The target is the HTH LytTR-type domain-containing protein from *Jiulongibacter sediminis*, and the binder is a nanobody. Residues are numbered sequentially along each chain, not by an antibody scheme.

Target sequence: MSNGNSINCKMQTNMKTSIHVGGRMAFNPTEIAWLEADINYTRIHLISGRKTVVATTLGVLEERFKAYGFVRPNRKAVVNKQFILKTEEKSLLLKDQTQLTISRRREVVL
Starting nanobody: QVQLQESGGGLVQAGGSLTLSCAVSGLTPNIAAVGWFRQAPGKEREFVAAISWNGGSTYYTDSVKGRFTISRDNAKNTVFLQMNSLKPEDTAVYYCAATDIFIESRRGRAEFYDYWGQGTQVTVSS

The two are predicted to dock like this:
Amino acid sequence: MSNGNSINCKMQTNMKTSIHVGGRMAFNPTEIAWLEADINYTRIHLISGRKTVVATTLGVLEERFKAYGFVRPNRKAVVNKQFILKTEEKSLLLKDQTQLTISRRREVVL
Amino acid sequence: QVQLQESGGGLVQAGGSLTLSCAVSGLTPNIAAVGWFRQAPGKEREFVAAISWNGGSTYYTDSVKGRFTISRDNAKNTVFLQMNSLKPEDTAVYYCAATDIFIESRRGRAEFYDYWGQGTQVTVSS
């Protein structure tokens, strides 16, 4: 009885999980630093510093990565929490020195 | 929602000084950086200076470095551009702009700024 329950609670972060992002590409969530909305595309910023673009919308990708420790601080960005260097009251500093606002999305939505 | 309003432009003799102000307002003004851009008649809009909101890092285009200083009021949401040793080629409409995402390598690219003021004219006579 107890042998299965504790194992089932562990969040998956292993190297074997790949999430499709479009353009016949898939990435392990640990490879992705953050996702940026462009007008017609989503720009994927990899931990390596490489960047690529896909036609899949930021909102769709947000949902796909939700379970893997990604958060959406504002309308234009979805961020791997592991790539956050510092959290301020209204902003995030990322490990590549990118600064992002934290929107009051809950106040607007509510 | 963020609104920007420039002030402080005018006519000044070469060698003179002006201070431009950019008041940042709105229901919940939350921005990552402010930049100044300028546009002379018949020319493309060009980057002048930027300041990040947290940490206060400053950036300048080469032609104004050492003459212009960008700064931020600690108590107010106001950004200043102090312009010294003005030259006729500094004549332009000056715009302040703000962005929700600041990436240093994009500091001078106007398309990455989300909010724009109406502009203030600076004219430097010889």

Every structure here was computed, and whether a mutation raised, lowered or preserved binding was likewise judged by computation, not measured.

### Round 1: D100E and I101A

Both mutations fell in CDR3. In the starting design, the backbone of the binder's D100 paired with the backbone of the target's T101, while I101 packed against the target's W34, K76 and L100. For the D100E and I101A variant, the predicted binding affinity declined sharply, and the modelling settled on no trustworthy placement. Alanine has much less greasy surface than isoleucine, which may have cost packing, but the pair was not separated. The starting design remained the current lead.

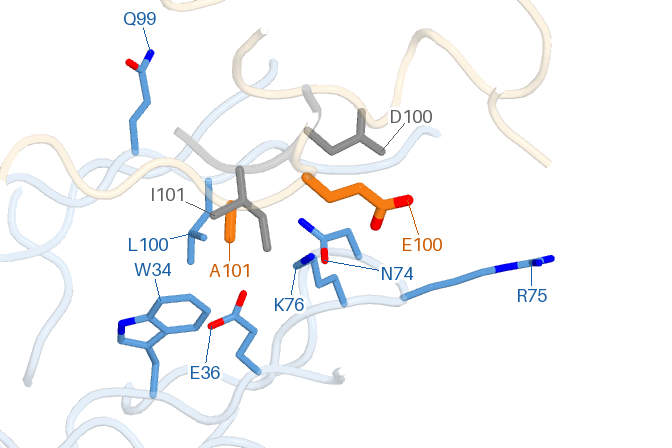
The binder's D100E and I101A near target residues W34, K76 and L100, with old side chains gray, new ones orange and the target blue. The close-ups each come from a single predicted structure, whose polar contacts are dashed; only those that persist from model to model count as bonds in the text.

### Round 2: A32Q

A32, in CDR1, packed its small side chain against the target's Q99. Should the binder carry A32Q, its affinity for the target was predicted to fall a long way. No reliable docked arrangement emerged, so there are no new contacts to read. Glutamine is both longer and more polar than alanine, and either property could have upset a snug spot. The lead was unchanged.

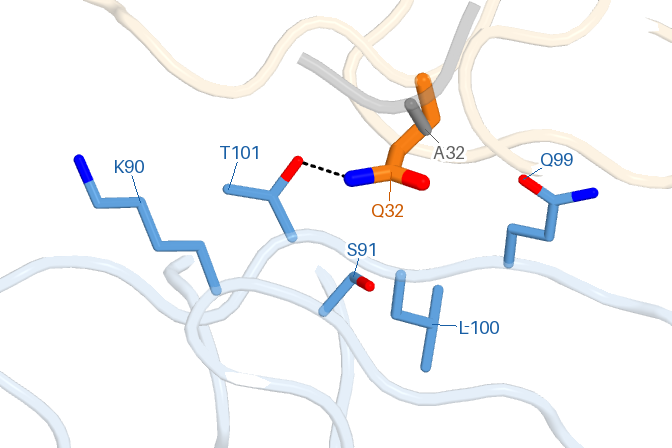
The binder's A32Q beside target residues Q99, L100 and T101.

### Round 3: N54S, D100L and R106Y

This round touched two loops. In CDR2, N54 hydrogen-bonded to the target's S91, and its backbone bonded to Q99. In CDR3, D100 made its backbone pairing with T101, and R106 formed a salt bridge with the target's E36 while sitting near the like-charged R43. The computed comparison put N54S, D100L and R106Y together far behind the current lead, again without a dependable pose. Tyrosine cannot replace arginine's positive charge opposite E36, a plausible part of the loss, though three changes came at once. None was kept.

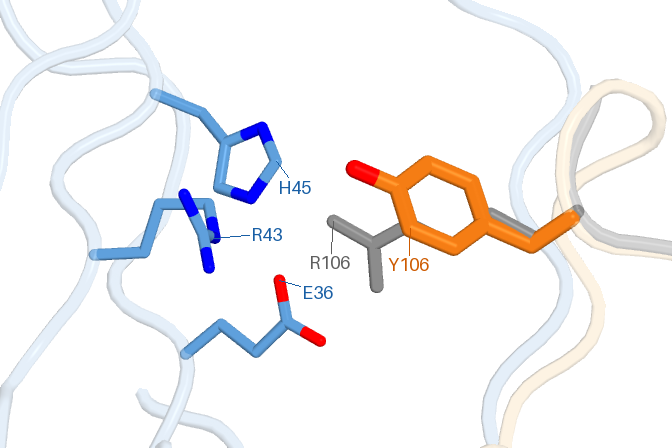
The binder's R106Y, laid onto the earlier design's pose, near target residues E36, R43 and H45.

### Round 4: N54Q and I101V

N54 still had its bonds to S91 and Q99, and I101 its packing on W34, K76 and L100. Swapping in N54Q and I101V was predicted to leave the binder a much weaker binder of the target. The model could not place the variant with confidence. Both substitutions are conservative, one adding a carbon and the other removing one, so the interface may be sensitive to small changes in size. Which one mattered is unknown, and the lead stood.

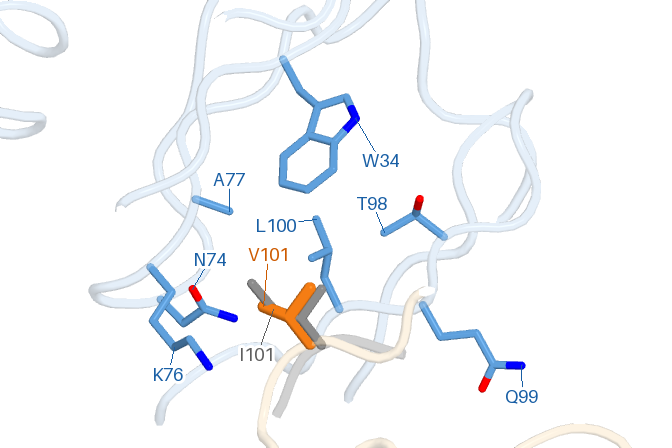
The binder's I101V among target residues W34, K76, T98 and L100.

### Round 5: N54L and R106T

The same N54 was changed again, this time alongside R106, the partner of E36. The N54L and R106T variant's predicted affinity for the target decreased heavily, with no credible pose to inspect. Threonine has no charge to offer E36, and leucine cannot make a side-chain hydrogen bond to S91. Either could have contributed. The lead carried on unaltered.

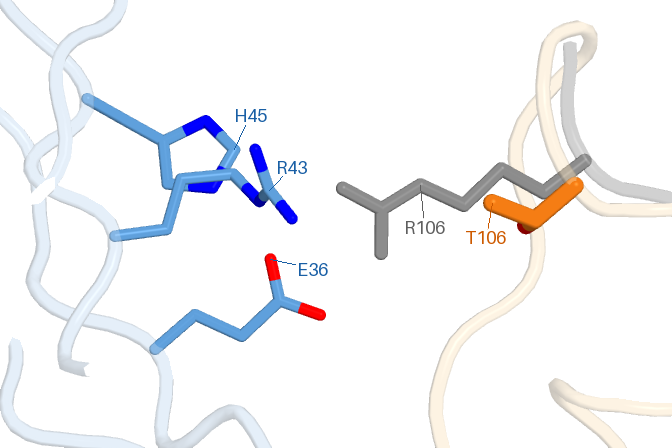
The binder's R106T, laid onto the earlier design's pose, near target residues E36, R43 and H45.

### Round 6: A32Y, F102N and R106L

A32 packed on Q99, the backbone of F102 in CDR3 paired with the backbone of Q99, and R106 held its salt bridge to E36. For the variant with A32Y, F102N and R106L, the modelled binding affinity declined by a large margin, and the docking was left unresolved. Leucine again removes the charge facing E36, but the bulky tyrosine or the polar asparagine could equally be to blame. All three were dropped.

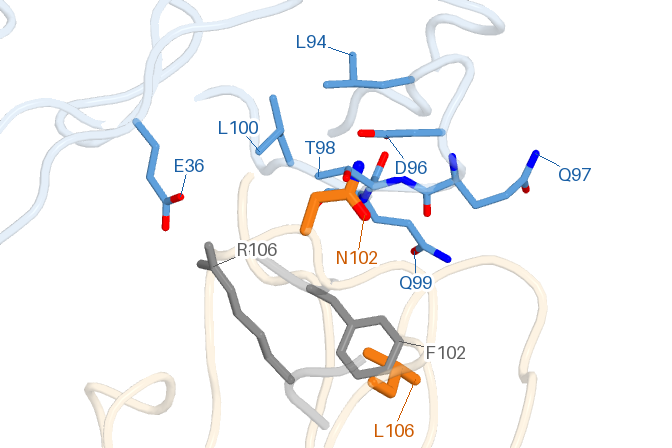
The binder's F102N and R106L, laid onto the earlier design's pose, near target residues E36, T98, Q99 and L100.

### Round 7: N30S

N30, in CDR1, reached the backbones of the target's K90 and I102 with side-chain hydrogen bonds and packed on K90 and T101. Should the binder carry N30S, its affinity for the target was predicted to rise. Serine kept the bond to K90's backbone and the packing on K90 and T101, but lost the bond to I102. The contacts listed do not explain a gain, since there is one fewer of them. N30S was carried forward as the new lead.

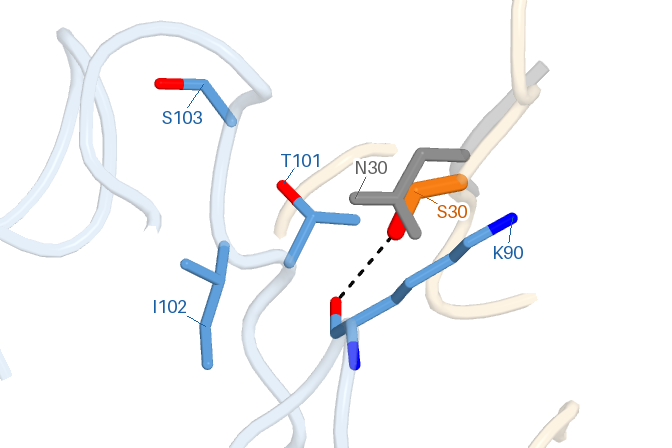
The binder's N30S beside target residues K90, T101 and I102.

### Round 8: R106K

This mutation tested R106 alone, swapping one positive residue for another opposite E36. The computed ranking placed R106K far below the current lead, with no confident geometry. Positive charge by itself therefore seems not to be enough. Arginine's larger, flatter charged group may suit this site better than lysine's compact one. The lead kept its arginine.

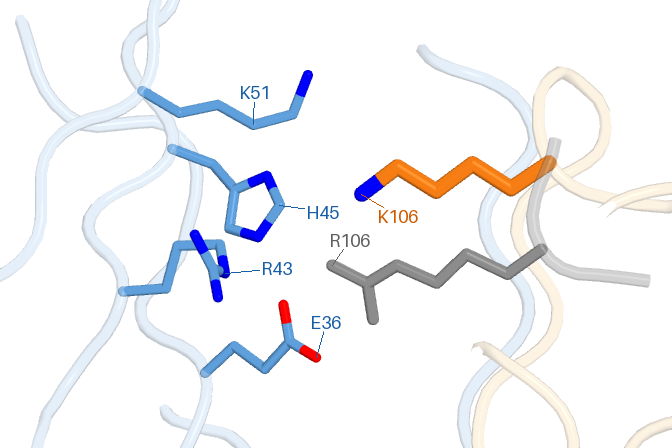
The binder's R106K near target residues E36, R43 and H45.

### Round 9: A32N

A32 was also changed alone, from a small nonpolar residue packed on Q99 to a modestly larger polar one. Swapping in A32N was predicted to leave the binder a far weaker binder of the target, and no usable pose came out. As glutamine had also failed here, an unfavourable polar group is a reasonable suspicion. Alanine stayed.

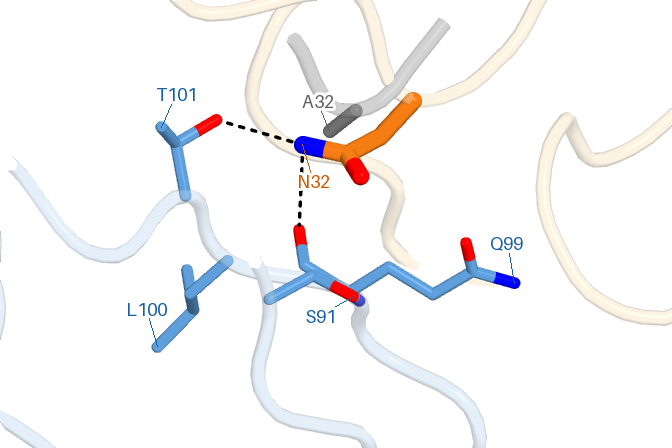
The binder's A32N beside target residues Q99, L100 and T101.

### Round 10: N54F, D100E and Y115R

In this lead, N54 was listed only with its backbone bond to Q99. D100 paired with T101 through the backbone and packed on it, while Y115, late in CDR3, had no steady contact with the target. The N54F, D100E and Y115R variant's predicted affinity for the target increased. F54 kept the backbone bond and now packed on K86, E88, L92, L93 and Q99. E100 kept its pairing and added a salt bridge with the target's R75, whereas R115 sat near that same R75 with like charge. F102 also gained packing on Q99, and S30 lost its bond to K90. Phenylalanine's broad nonpolar surface is a likely contributor, but the round does not isolate it. All three mutations joined the lead.

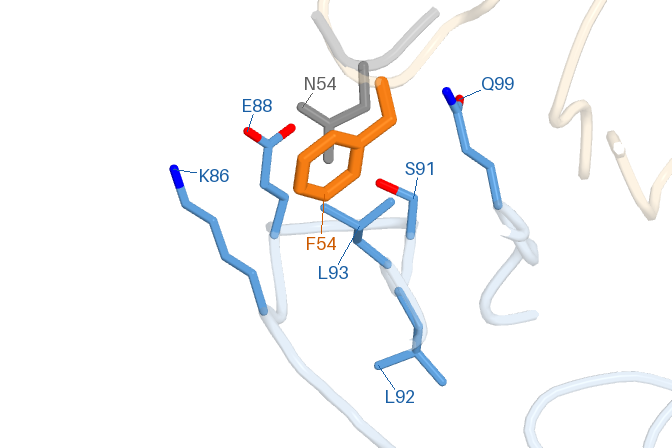
The binder's N54F among target residues K86, E88, L92, L93 and Q99.

### Round 11: S30R and A32V

S30 now hydrogen-bonded to T101 and packed on it, while A32 only grazed Q99 and T101. For the S30R and A32V variant, the predicted binding affinity improved. R30 packed on K90 and T101 and bonded to the backbone of I102, despite the nearby positive charges of K90 and R104. V32 packed on Q99, L100 and T101, and W53 gained a backbone bond to Q99. More side-chain surface at both positions probably helped, though their shares are unknown. Both were carried forward.

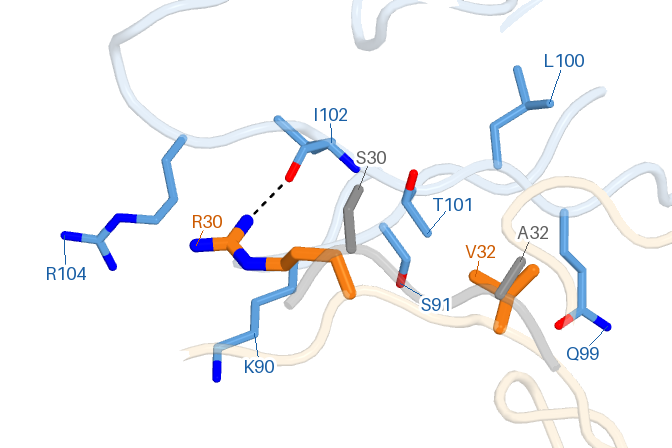
The binder's S30R and A32V near target residues K90, Q99, L100, T101 and I102.

### Round 12: V32S, I101W and I103N

V32 had its new packing, I101 still covered W34, K76 and L100, and I103, also in CDR3, packed on W34 and T98. Should the binder carry V32S, I101W and I103N, its affinity for the target was predicted to fall steeply. No pose could be trusted. Two nonpolar residues had become polar and a third much bulkier, all poor matches for a packed surface, but the effects cannot be split. The lead was retained.

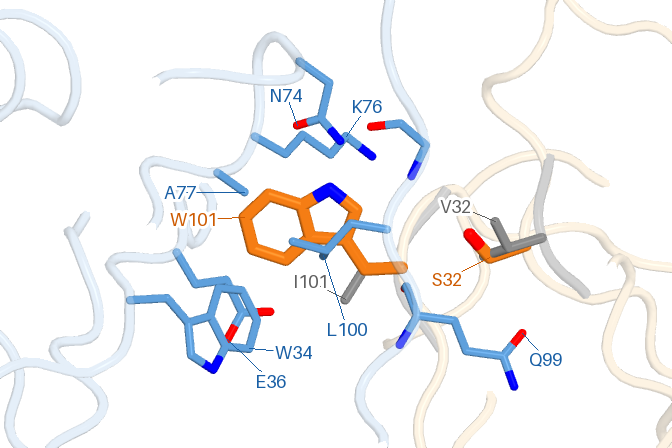
The binder's I101W and V32S, laid onto the earlier design's pose, near target residues W34, K76, Q99, L100 and T101.

### Round 13: F54P

F54 packed on K86, E88, S91, L92, L93 and Q99, with its backbone bonded to Q99. The model scored F54P, a single mutation, as much worse than the current lead. P54 kept the backbone bond but packed only on E88. T28 gained a hydrogen bond to R104, while F102 lost its packing on Q99. Proline's smaller side chain could not replace the aromatic ring's coverage, the likeliest reason for the loss. F54 stayed.

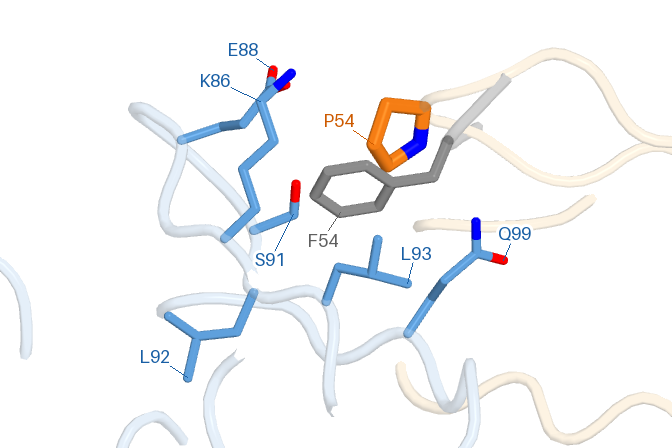
The binder's F54P among target residues K86, E88, L92, L93 and Q99.

### Round 14: R30N, V32A and E100D

This round returned three positions to their starting residues. R30 touched K90, T101 and I102, V32 packed on Q99, L100 and T101, and E100 paired with T101's backbone and packed on it. Swapping in R30N, V32A and E100D was predicted to leave the binder a weaker binder of the target, though the drop was not among the largest. N30 lost its K90 packing, A32 kept only Q99, and W53 lost its bond to Q99. D100 gained a salt bridge with K76, evidently without offsetting the rest. Reduced packing fits the result, but no single change can be blamed. The lead held.

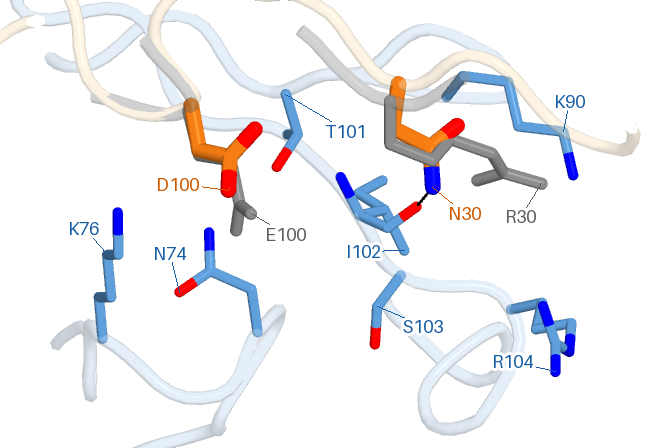
The binder's R30N and E100D near target residues K76, K90, T101 and I102.

### Round 15: I101F and I103L

I101 packed on W34, K76 and L100, and I103 on W34 and T98. The I101F and I103L variant's modelled affinity for the target decreased greatly. F101 kept the old contacts and added E36, and L103 kept both of its own, yet the whole pose shifted and F102 lost its packing on Q99. The larger phenylalanine may have pushed the loop out of place. Neither mutation was kept.

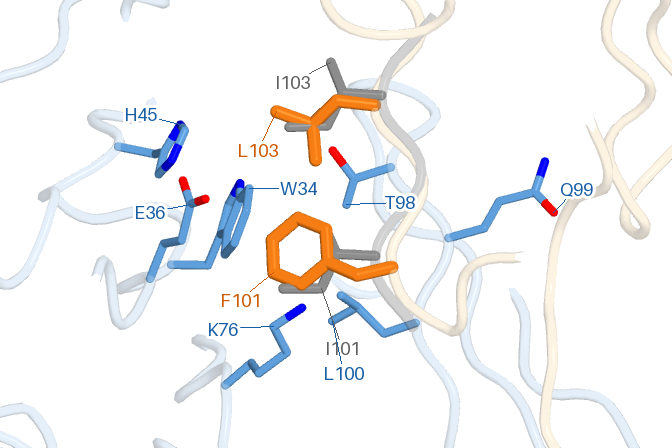
The binder's I101F and I103L near target residues W34, E36, K76, T98 and L100.

### Round 16: I31N and I103S

I31, in CDR1, made only slight contact with T101, while I103 packed on W34 and T98. For the I31N and I103S variant, the predicted binding affinity held roughly steady. N31 still brushed T101. S103 lost W34 and merely skimmed T98, while I101 gained packing on E36, which may have compensated. With no clear gain, the lead was left as it was.

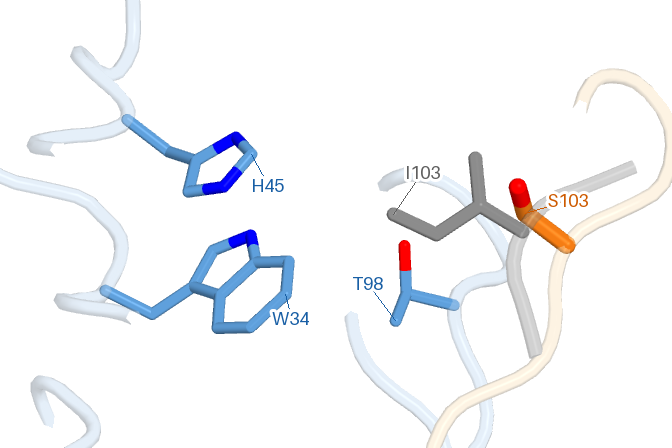
The binder's I103S near target residues W34, H45 and T98.

### Round 17: F102Y and I103F

F102 paired with Q99 through the backbone and packed on it, beside I103 on W34 and T98. Should the binder carry F102Y and I103F, its affinity for the target was predicted to fall substantially, and no dependable pose was found. The added hydroxyl and the bulkier ring are both candidates, and the data cannot choose between them. The lead was not replaced.

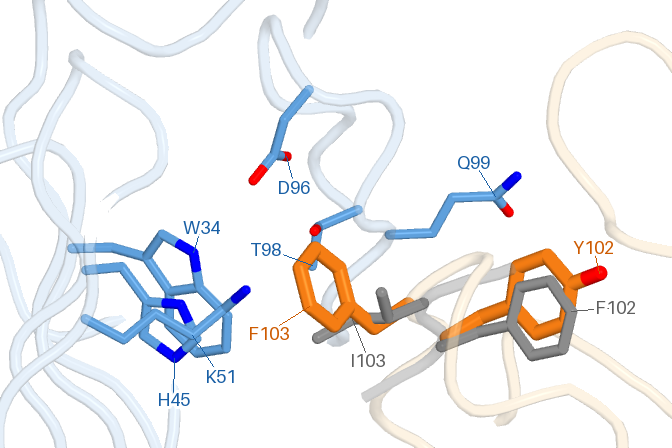
The binder's F102Y and I103F near target residues W34, T98 and Q99.

### The final design

The round 11 design finished as the overall best. It carries N30R, A32V, N54F, D100E and Y115R relative to the start, and is predicted to bind far better than the starting nanobody.

Final nanobody: QVQLQESGGGLVQAGGSLTLSCAVSGLTPRIVAVGWFRQAPGKEREFVAAISWFGGSTYYTDSVKGRFTISRDNAKNTVFLQMNSLKPEDTAVYYCAATEIFIESRRGRAEFYDRWGQGTQVTVSS

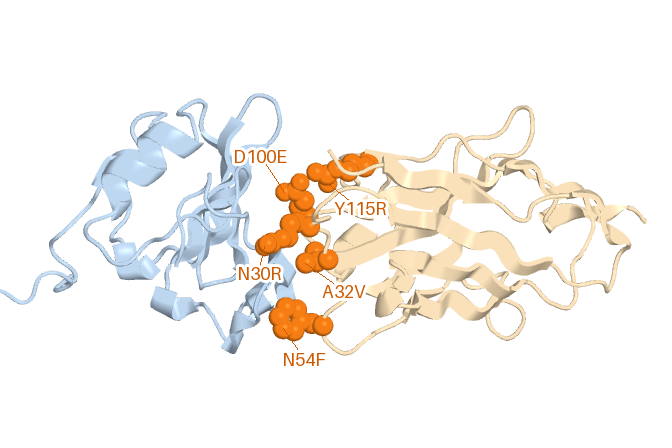
The whole final complex, with the target pale blue, the binder pale orange and the side chains changed from the start shown as orange spheres.

### What this target wants from a binder

The predictions favor a broad aromatic side chain at position 54, over K86, E88, S91, L92, L93 and Q99. The proline swap, made alone, gives this the clearest support. Position 32 favors a small nonpolar residue: glutamine and asparagine each failed alone, and valine arrived with a gain shared with R30.

Position 106 favors arginine opposite E36. Even lysine fared far worse alone, so charge without arginine's shape looks insufficient.

Isoleucine at 101 is the safest choice against W34, K76 and L100. Smaller and larger replacements all fell in losing combinations, though never alone. Position 103 is less certain: serine was tolerated alongside I31N, while asparagine, leucine and phenylalanine appeared only in losing sets. F102 is also best left alone, with the same caution about combined changes.

At position 30, serine beat asparagine alone, and arginine came in with a further gain, despite its positive neighbours. Glutamate at 100 appeared in both losing and winning sets, so its own value is unsettled. D114 was never varied, but its salt bridge with K76 is a modelled contact worth preserving.

Above all, the predictions advise against polar groups at position 32, loss of the aromatic ring at 54, and any replacement of R106.